Client: What chemical problem does this site pose? The target is a bacterial HTH arsR-type domain-containing protein, and the binder is a 90-residue minibinder.

Target: MNHHTFTALADPHRFQIVELLRERPHSVGEIADRLGLRQPQTSKHLRVLVGAGLIDLHPQANRRVAHLRPTPFRDLDDWLTRYRPLWEERLDRLDDYLRTLPPEEPTPDPTEPGGSP

Starting binder: SLREELEEAMKEEEEDMAQIAEMYGELEWALETLQKMLENMEKGGYGSPAQIAETKSQIAKAKSNMAELVGFYEKDMAYYEEVKRLRDAA

Predicted starting complex, target first:
Amino acid sequence: MNHHTFTALADPHRFQIVELLRERPHSVGEIADRLGLRQPQTSKHLRVLVGAGLIDLHPQANRRVAHLRPTPFRDLDDWLTRYRPLWEERLDRLDDYLRTLPPEEPTPDPTEPGGSP
Amino acid sequence: SLREELEEAMKEEEEDMAQIAEMYGELEWALETLQKMLENMEKGGYGSPAQIAETKSQIAKAKSNMAELVGFYEKDMAYYEEVKRLRDAA
């Protein structure tokens, strides 16, 4: 699932739409009624969800029916593949930096002998 | 100065940890959504066999990715704490 997909779900109405579709497919009109939205607002949200790959809209007679898709969650693997090297590279540079520093001496136990002149 | 360099490193690790935590939360939501979809497809009798198989595959991937993020977060935290100890001693 890519960053665009997660941004699409941040909106409370789009989250509610996904919750409805987890139960079963719904028409655009049914979604609008359940959310208390006008159909143009609902269609706008659905277009964002279609563009993010989270739902399909299928024509059925004189209406459109929305279905959840499982495939958008596959894109998260691709997203992690792109970002993991950036985090690893930063950690590697930090590790290299720390190795150039003098070792921090452990806090001495009061009973340990002093080690230096 | 060494203290300033260590503070800069701490800030970078905090940013990475925050990003990883955000991704983890999104994966949790995604996993919950996929699990509810699967339950309803199997119980409600909708969804093709291909859709059910794809949903199961995505659940497995989400769980694997979450485990990877936990591991990476823990590594980040370990370095953060080490840098913090060095900063505090500087």

Consultant: The binder has to cover a long, mostly helical surface where oily and charged groups sit side by side. The target's F73, L76, W87 and L94 are interspersed with its R22, R74, D77 and R90, so the binder's two helices need to bury the former without stranding the latter away from water or a partner. All structures and binding effects here are computed, and experiments might show otherwise.

Client: With the starting binder as the template, what does a round with E26W+T33Y do?

Consultant: It is predicted to be neutral, so the template stays. On helix 1, W26 keeps the contact with target F6 and adds L76. Y33 keeps target R22 but trades F73 for V18 and L68. The rings reach more residues without a net benefit.

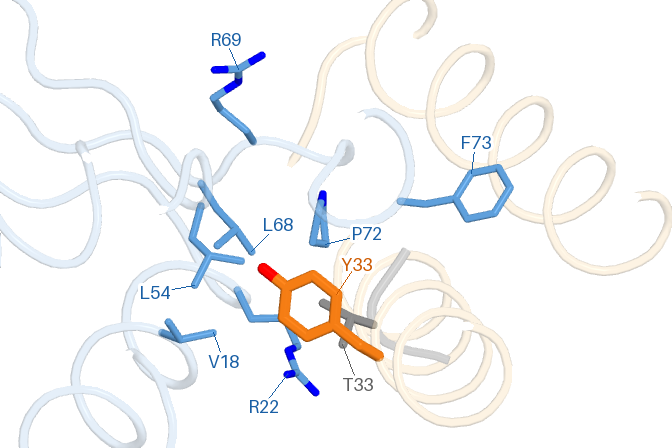
T33Y near target V18, R22, L68 and F73, with the old side chain gray, the new one orange and target residues blue. Each close-up shows one of several predicted models, with close polar atoms joined by dashes; the text counts only contacts that most of the models share.

Client: What about L27E+L69I?

Consultant: Computed binding goes down sharply, and the variant cannot be placed reliably. Binder L27 rests on target L76, while L69, on helix 2, grazes target L80. Putting a charge against leucine is the likelier cost, though neither mutation is tested alone.

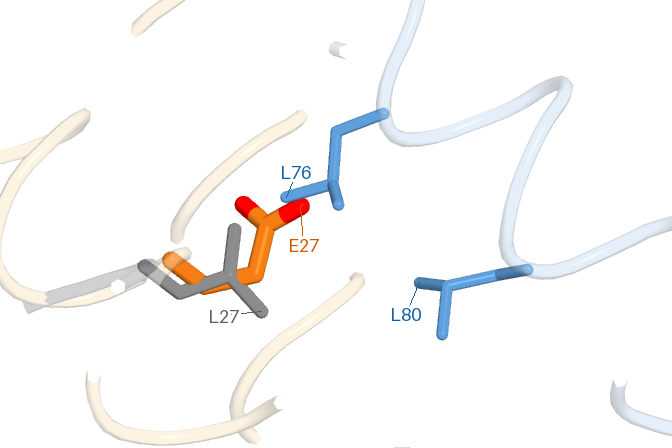
L27E laid onto the template's pose, with target L76 and L80.

Client: And N65D?

Consultant: Computed binding is about unchanged, and the mutation is not kept. This helix 2 side chain moves from target L80 to F73 and L76, and binder L27 also gains F73. The new carboxylate lies near target D77, so repulsion may offset the packing.

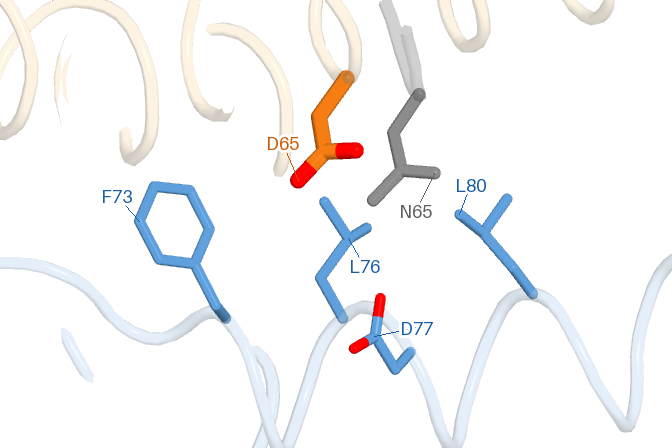
N65D with target F73, L76, D77 and L80.

Client: How does T33I+N40R fare?

Consultant: It is a poorer predicted binder, with no dependable pose. In the template, T33 lies against target R22 and F73, and N40 hydrogen-bonds to the backbone of R22. A long, positive arginine may suit that spot less than a short amide, but the isoleucine could also contribute.

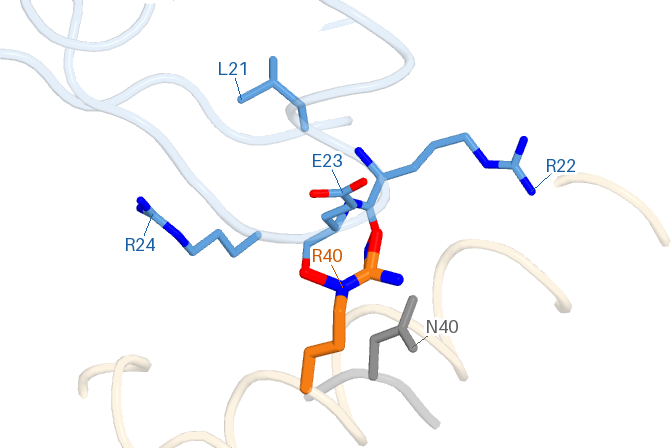
N40R beside target L21, R22, E23 and R24.

Client: What happens with W29E?

Consultant: This mutation is predicted to diminish binding. The binder's tryptophan, on helix 1, covers target L9, V18 and F73. Where glutamate would sit is uncertain, but a small charged group is presumably a poor cover for that nonpolar patch.

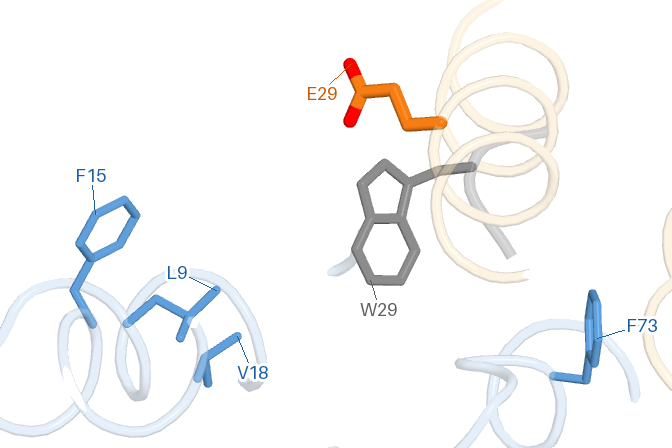
W29E with target L9, F15, V18 and F73.

Client: And a round with E13Y+Q19R?

Consultant: The pair is predicted to be deleterious. On helix 1, E13 leans on target L94 and Q19 just brushes target Y83. The variant has no trustworthy pose, and those old contacts do not explain the drop.

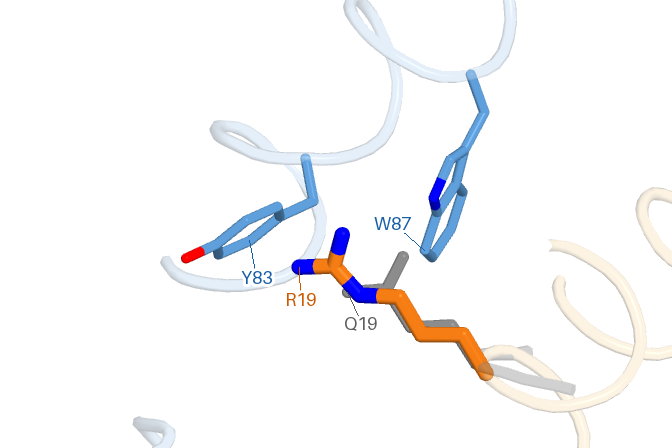
Q19R laid onto the template's pose, with target Y83 and W87.

Client: What does E32W+M37Q do?

Consultant: Computed binding goes down, and the bound arrangement is unclear. Binder E32 only skims target R22, whereas M37 sits against target L68 and P70. A polar amide may serve that patch less well than methionine, although the bulky tryptophan may share the blame.

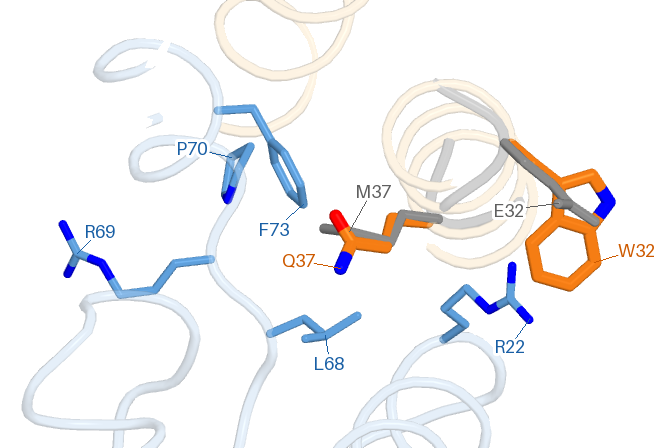
E32W+M37Q laid onto the template's pose, with target R22, L68 and P70.

Client: How about Q58L?

Consultant: It is predicted to boost binding, and this variant becomes the template. Glutamine, on helix 2, touches target F73, while leucine reaches P70, F73 and R74. A nonpolar side chain probably fits better between the proline and phenylalanine rings. Elsewhere, binder M37 gains target R69, and binder R85 forms a salt bridge with target E104.

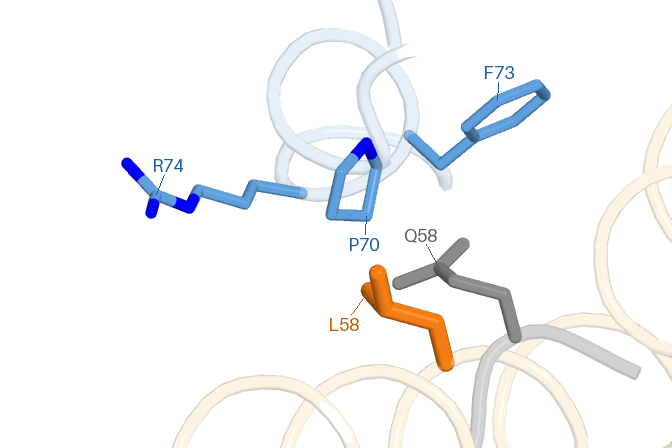
Q58L with target P70, F73 and R74.

Client: What comes of A9W+F72W?

Consultant: The result is a better predicted binder, and both mutations join the template. On helix 1, A9 hardly reaches target L94, but W9 spreads over R93, L94 and Y97. On helix 2, W72 keeps the phenylalanine's contacts with target R84, W87 and E88 and adds L91. Either indole may help by burying more surface. Other contacts shift too, and binder N40 loses its backbone hydrogen bond to target R22.

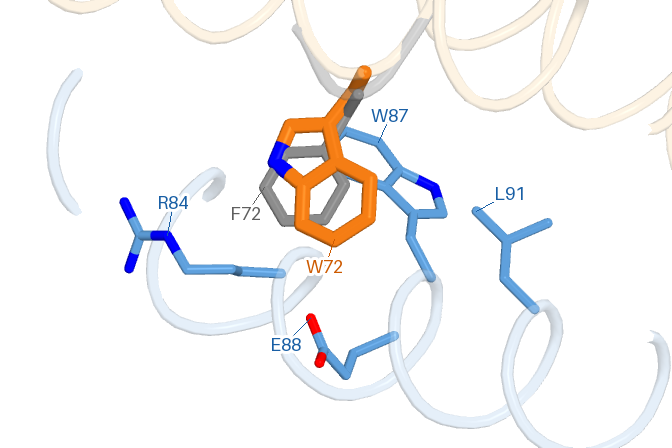
F72W with target R84, W87, E88 and L91.

Client: And E54V+L58M?

Consultant: Together they are predicted to diminish binding. Binder E54 touches target P70 and forms a salt bridge with R74, whereas valine loses the bridge and scarcely meets P70. M58 keeps target F73 but exchanges P70 for R74. The missing charge pair and thinner cover of the proline are both plausible causes.

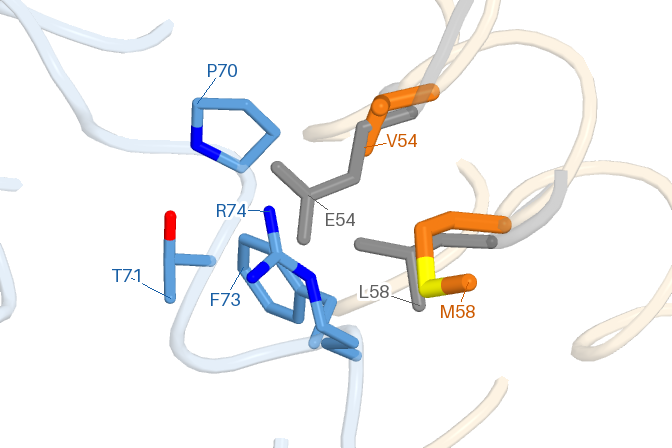
E54V+L58M with target P70, T71, F73 and R74.

Client: What is the effect of A30I?

Consultant: It is predicted to be neutral, so alanine stays. Isoleucine keeps target F73 and adds M1 and L76, while nearby binder T33 loses F73. There seems to be room on this part of helix 1 for a larger group, but little reward.

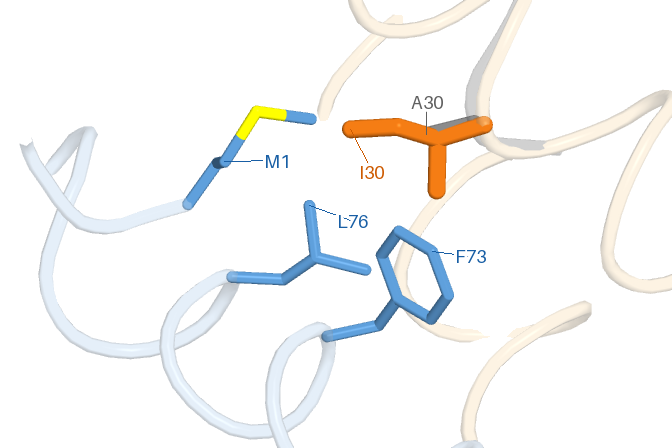
A30I with target M1, F73 and L76.

Client: How does the round with L6V+L58P go?

Consultant: Computed binding goes down. Binder L6 has only glancing contact with target Y97 and L101, and valine has nothing steady. P58 keeps target P70 but loses F73. Proline also lacks a backbone NH and may distort helix 2, though its effect is not isolated.

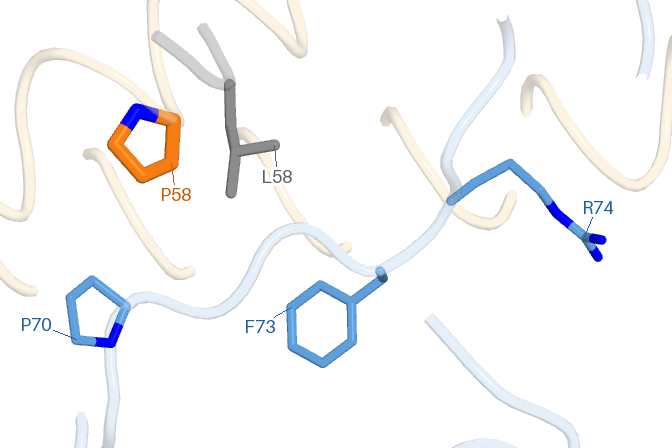
L58P with target P70, F73 and R74.

Client: And E12Y+E54Y?

Consultant: That variant is a poorer predicted binder. Y12 still touches target R90 and Y54 still touches target P70, but the glutamates' salt bridges to R90 and R74 are gone. Both replacements of binder E54 thus accompany a decline, which suggests its charge matters, although each comes with another mutation.

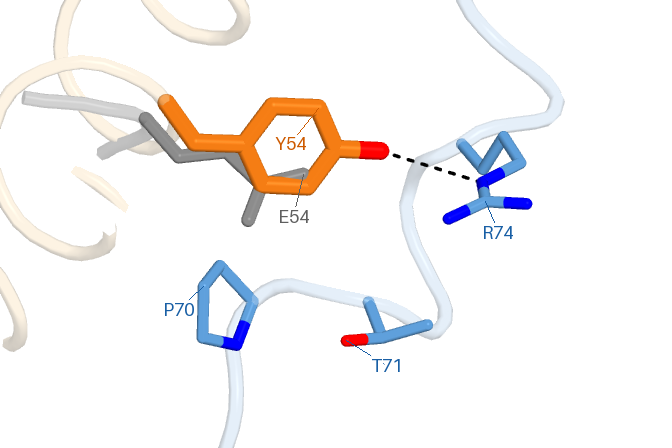
E54Y with target P70, T71 and R74.

Client: What about M37Y+R85K?

Consultant: This pair is predicted to be deleterious. Y37 retains target L68 and P70 but gives up R69, and K85, late in helix 2, loses the arginine's salt bridge to target E104. Binder E12 also loses its bridge to target R90. Methionine's flexibility, arginine's reach or both may be missed.

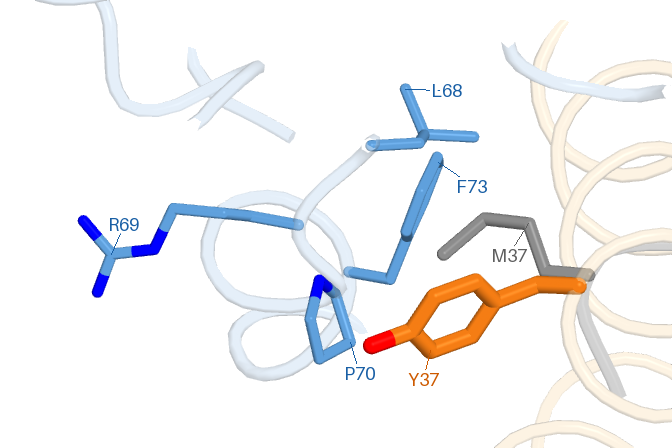
M37Y with target L68, R69, P70 and F73.

Client: What does K61H+V83L do?

Consultant: Computed binding goes up, and the template takes both helix 2 mutations. K61 makes only faint contact with target D77, while histidine rests against it and forms a hydrogen bond. L83 keeps target L94 but loses the valine's contact with L98. Binder N40 regains its bond to the target R22 backbone, and binder E54 gains one to target T71. Histidine's well-placed bond is an appealing explanation, but the credit cannot be divided.

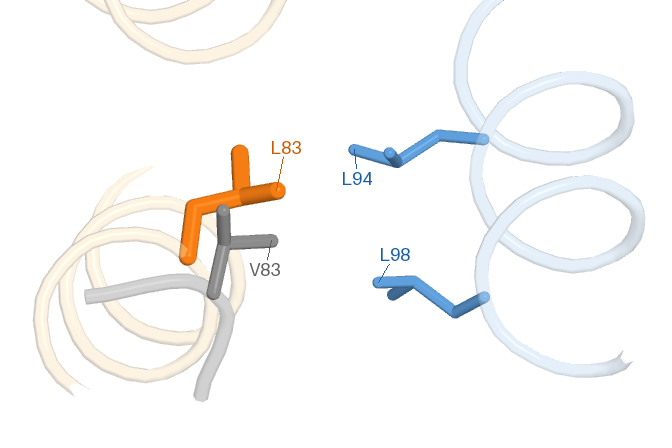
V83L with target L94 and L98.

Client: And I20S+L34R?

Consultant: It is a far poorer predicted binder, with no credible pose. On helix 1, I20 lies against target W87 and L34 against target F73. A small hydroxyl group and a charged side chain probably deprive those rings of their nonpolar partners.

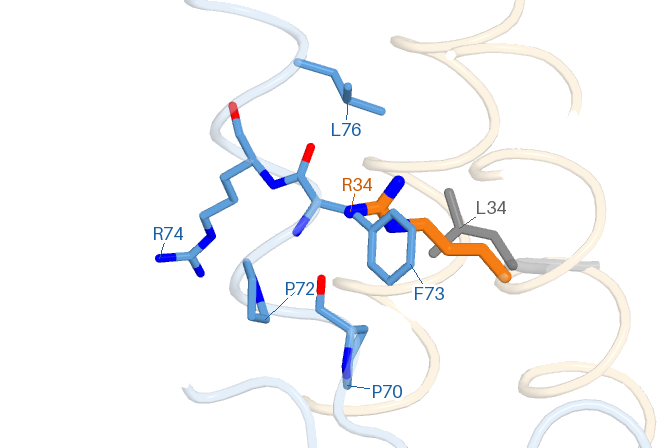
L34R laid onto the template's pose, with target P70, F73, R74 and L76.

Client: How does I20A+W72Y compare with the template?

Consultant: It is predicted to diminish binding greatly. Alanine loses the isoleucine's contact with target W87, and binder Q19 loses its hydrogen bond to that residue. Y72 keeps all the tryptophan's partners and adds a hydrogen bond to target E88. That points toward position 20, as the previous round also allows, without clearing the tyrosine.

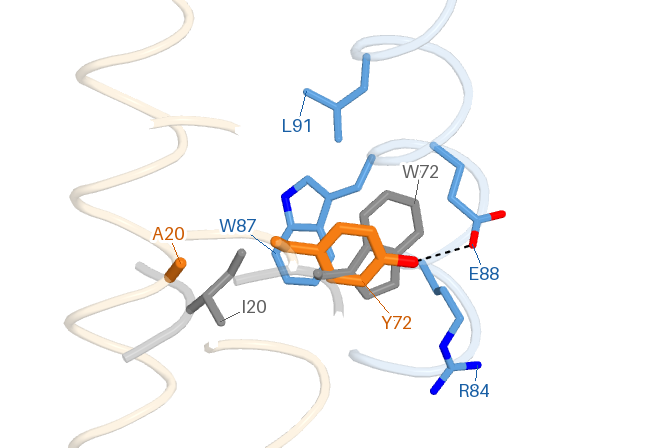
I20A+W72Y with target R84, W87, E88 and L91.

Client: What happens with M41V?

Consultant: It is predicted to be deleterious, so methionine stays. From the end of helix 1, M41 reaches target P70, while valine makes no lasting contact, and binder E54 also slips off P70. The shorter, branched side chain apparently cannot span the gap.

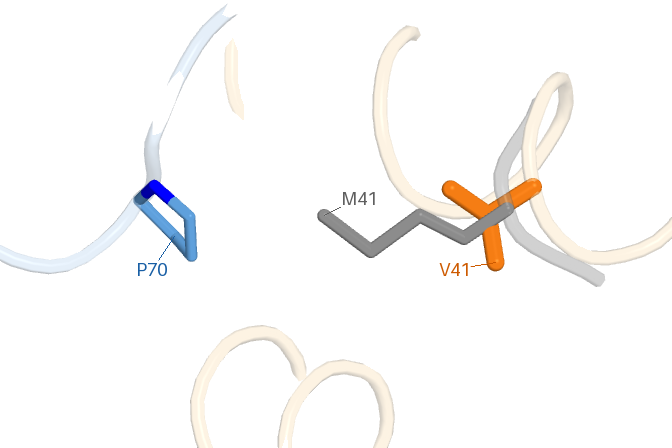
M41V with target P70.

Client: Which design comes out best overall?

Consultant: The one carrying A9W+Q58L+K61H+F72W+V83L. It is a far better predicted binder than the start, and its interface is modelled with confidence.

Final binder: SLREELEEWMKEEEEDMAQIAEMYGELEWALETLQKMLENMEKGGYGSPAQIAETKSLIAHAKSNMAELVGWYEKDMAYYEELKRLRDAA

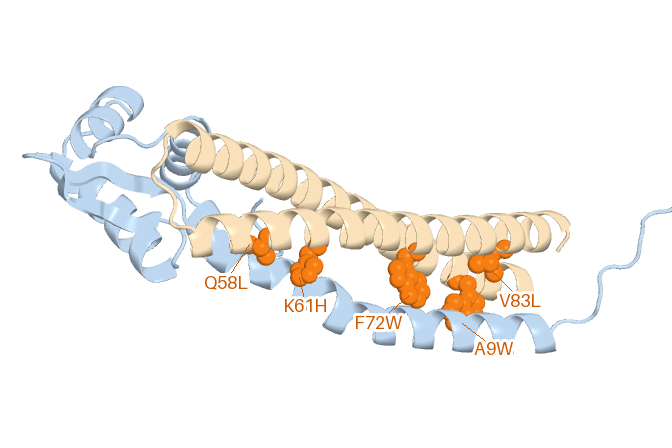
The final complex, with the target pale blue, the binder pale orange and side chains that differ from the start as orange spheres.

Client: So what does this target want from a binder?

Consultant: The predictions favor nonpolar cover around target P70 and F73. Single mutations support tryptophan at binder position 29, a long methionine at 41 and leucine at 58. Paired mutations suggest keeping binder L27, L34 and M37, a substantial hydrophobe at 20 against target W87, and tryptophans at 9 and 72 along the target surface from R84 to Y97.

Around that core, and again on paired evidence, they favor polar partners: binder E12 for target R90, binder E54 for target R74, binder H61 for target D77, and binder N40 for the target R22 backbone. Extra bulk at binder positions 26, 30 and 33 brings no predicted gain. The things to avoid are charges facing the nonpolar patches, shorter side chains at 20 or 41, proline within helix 2, and giving up salt bridges for bulk.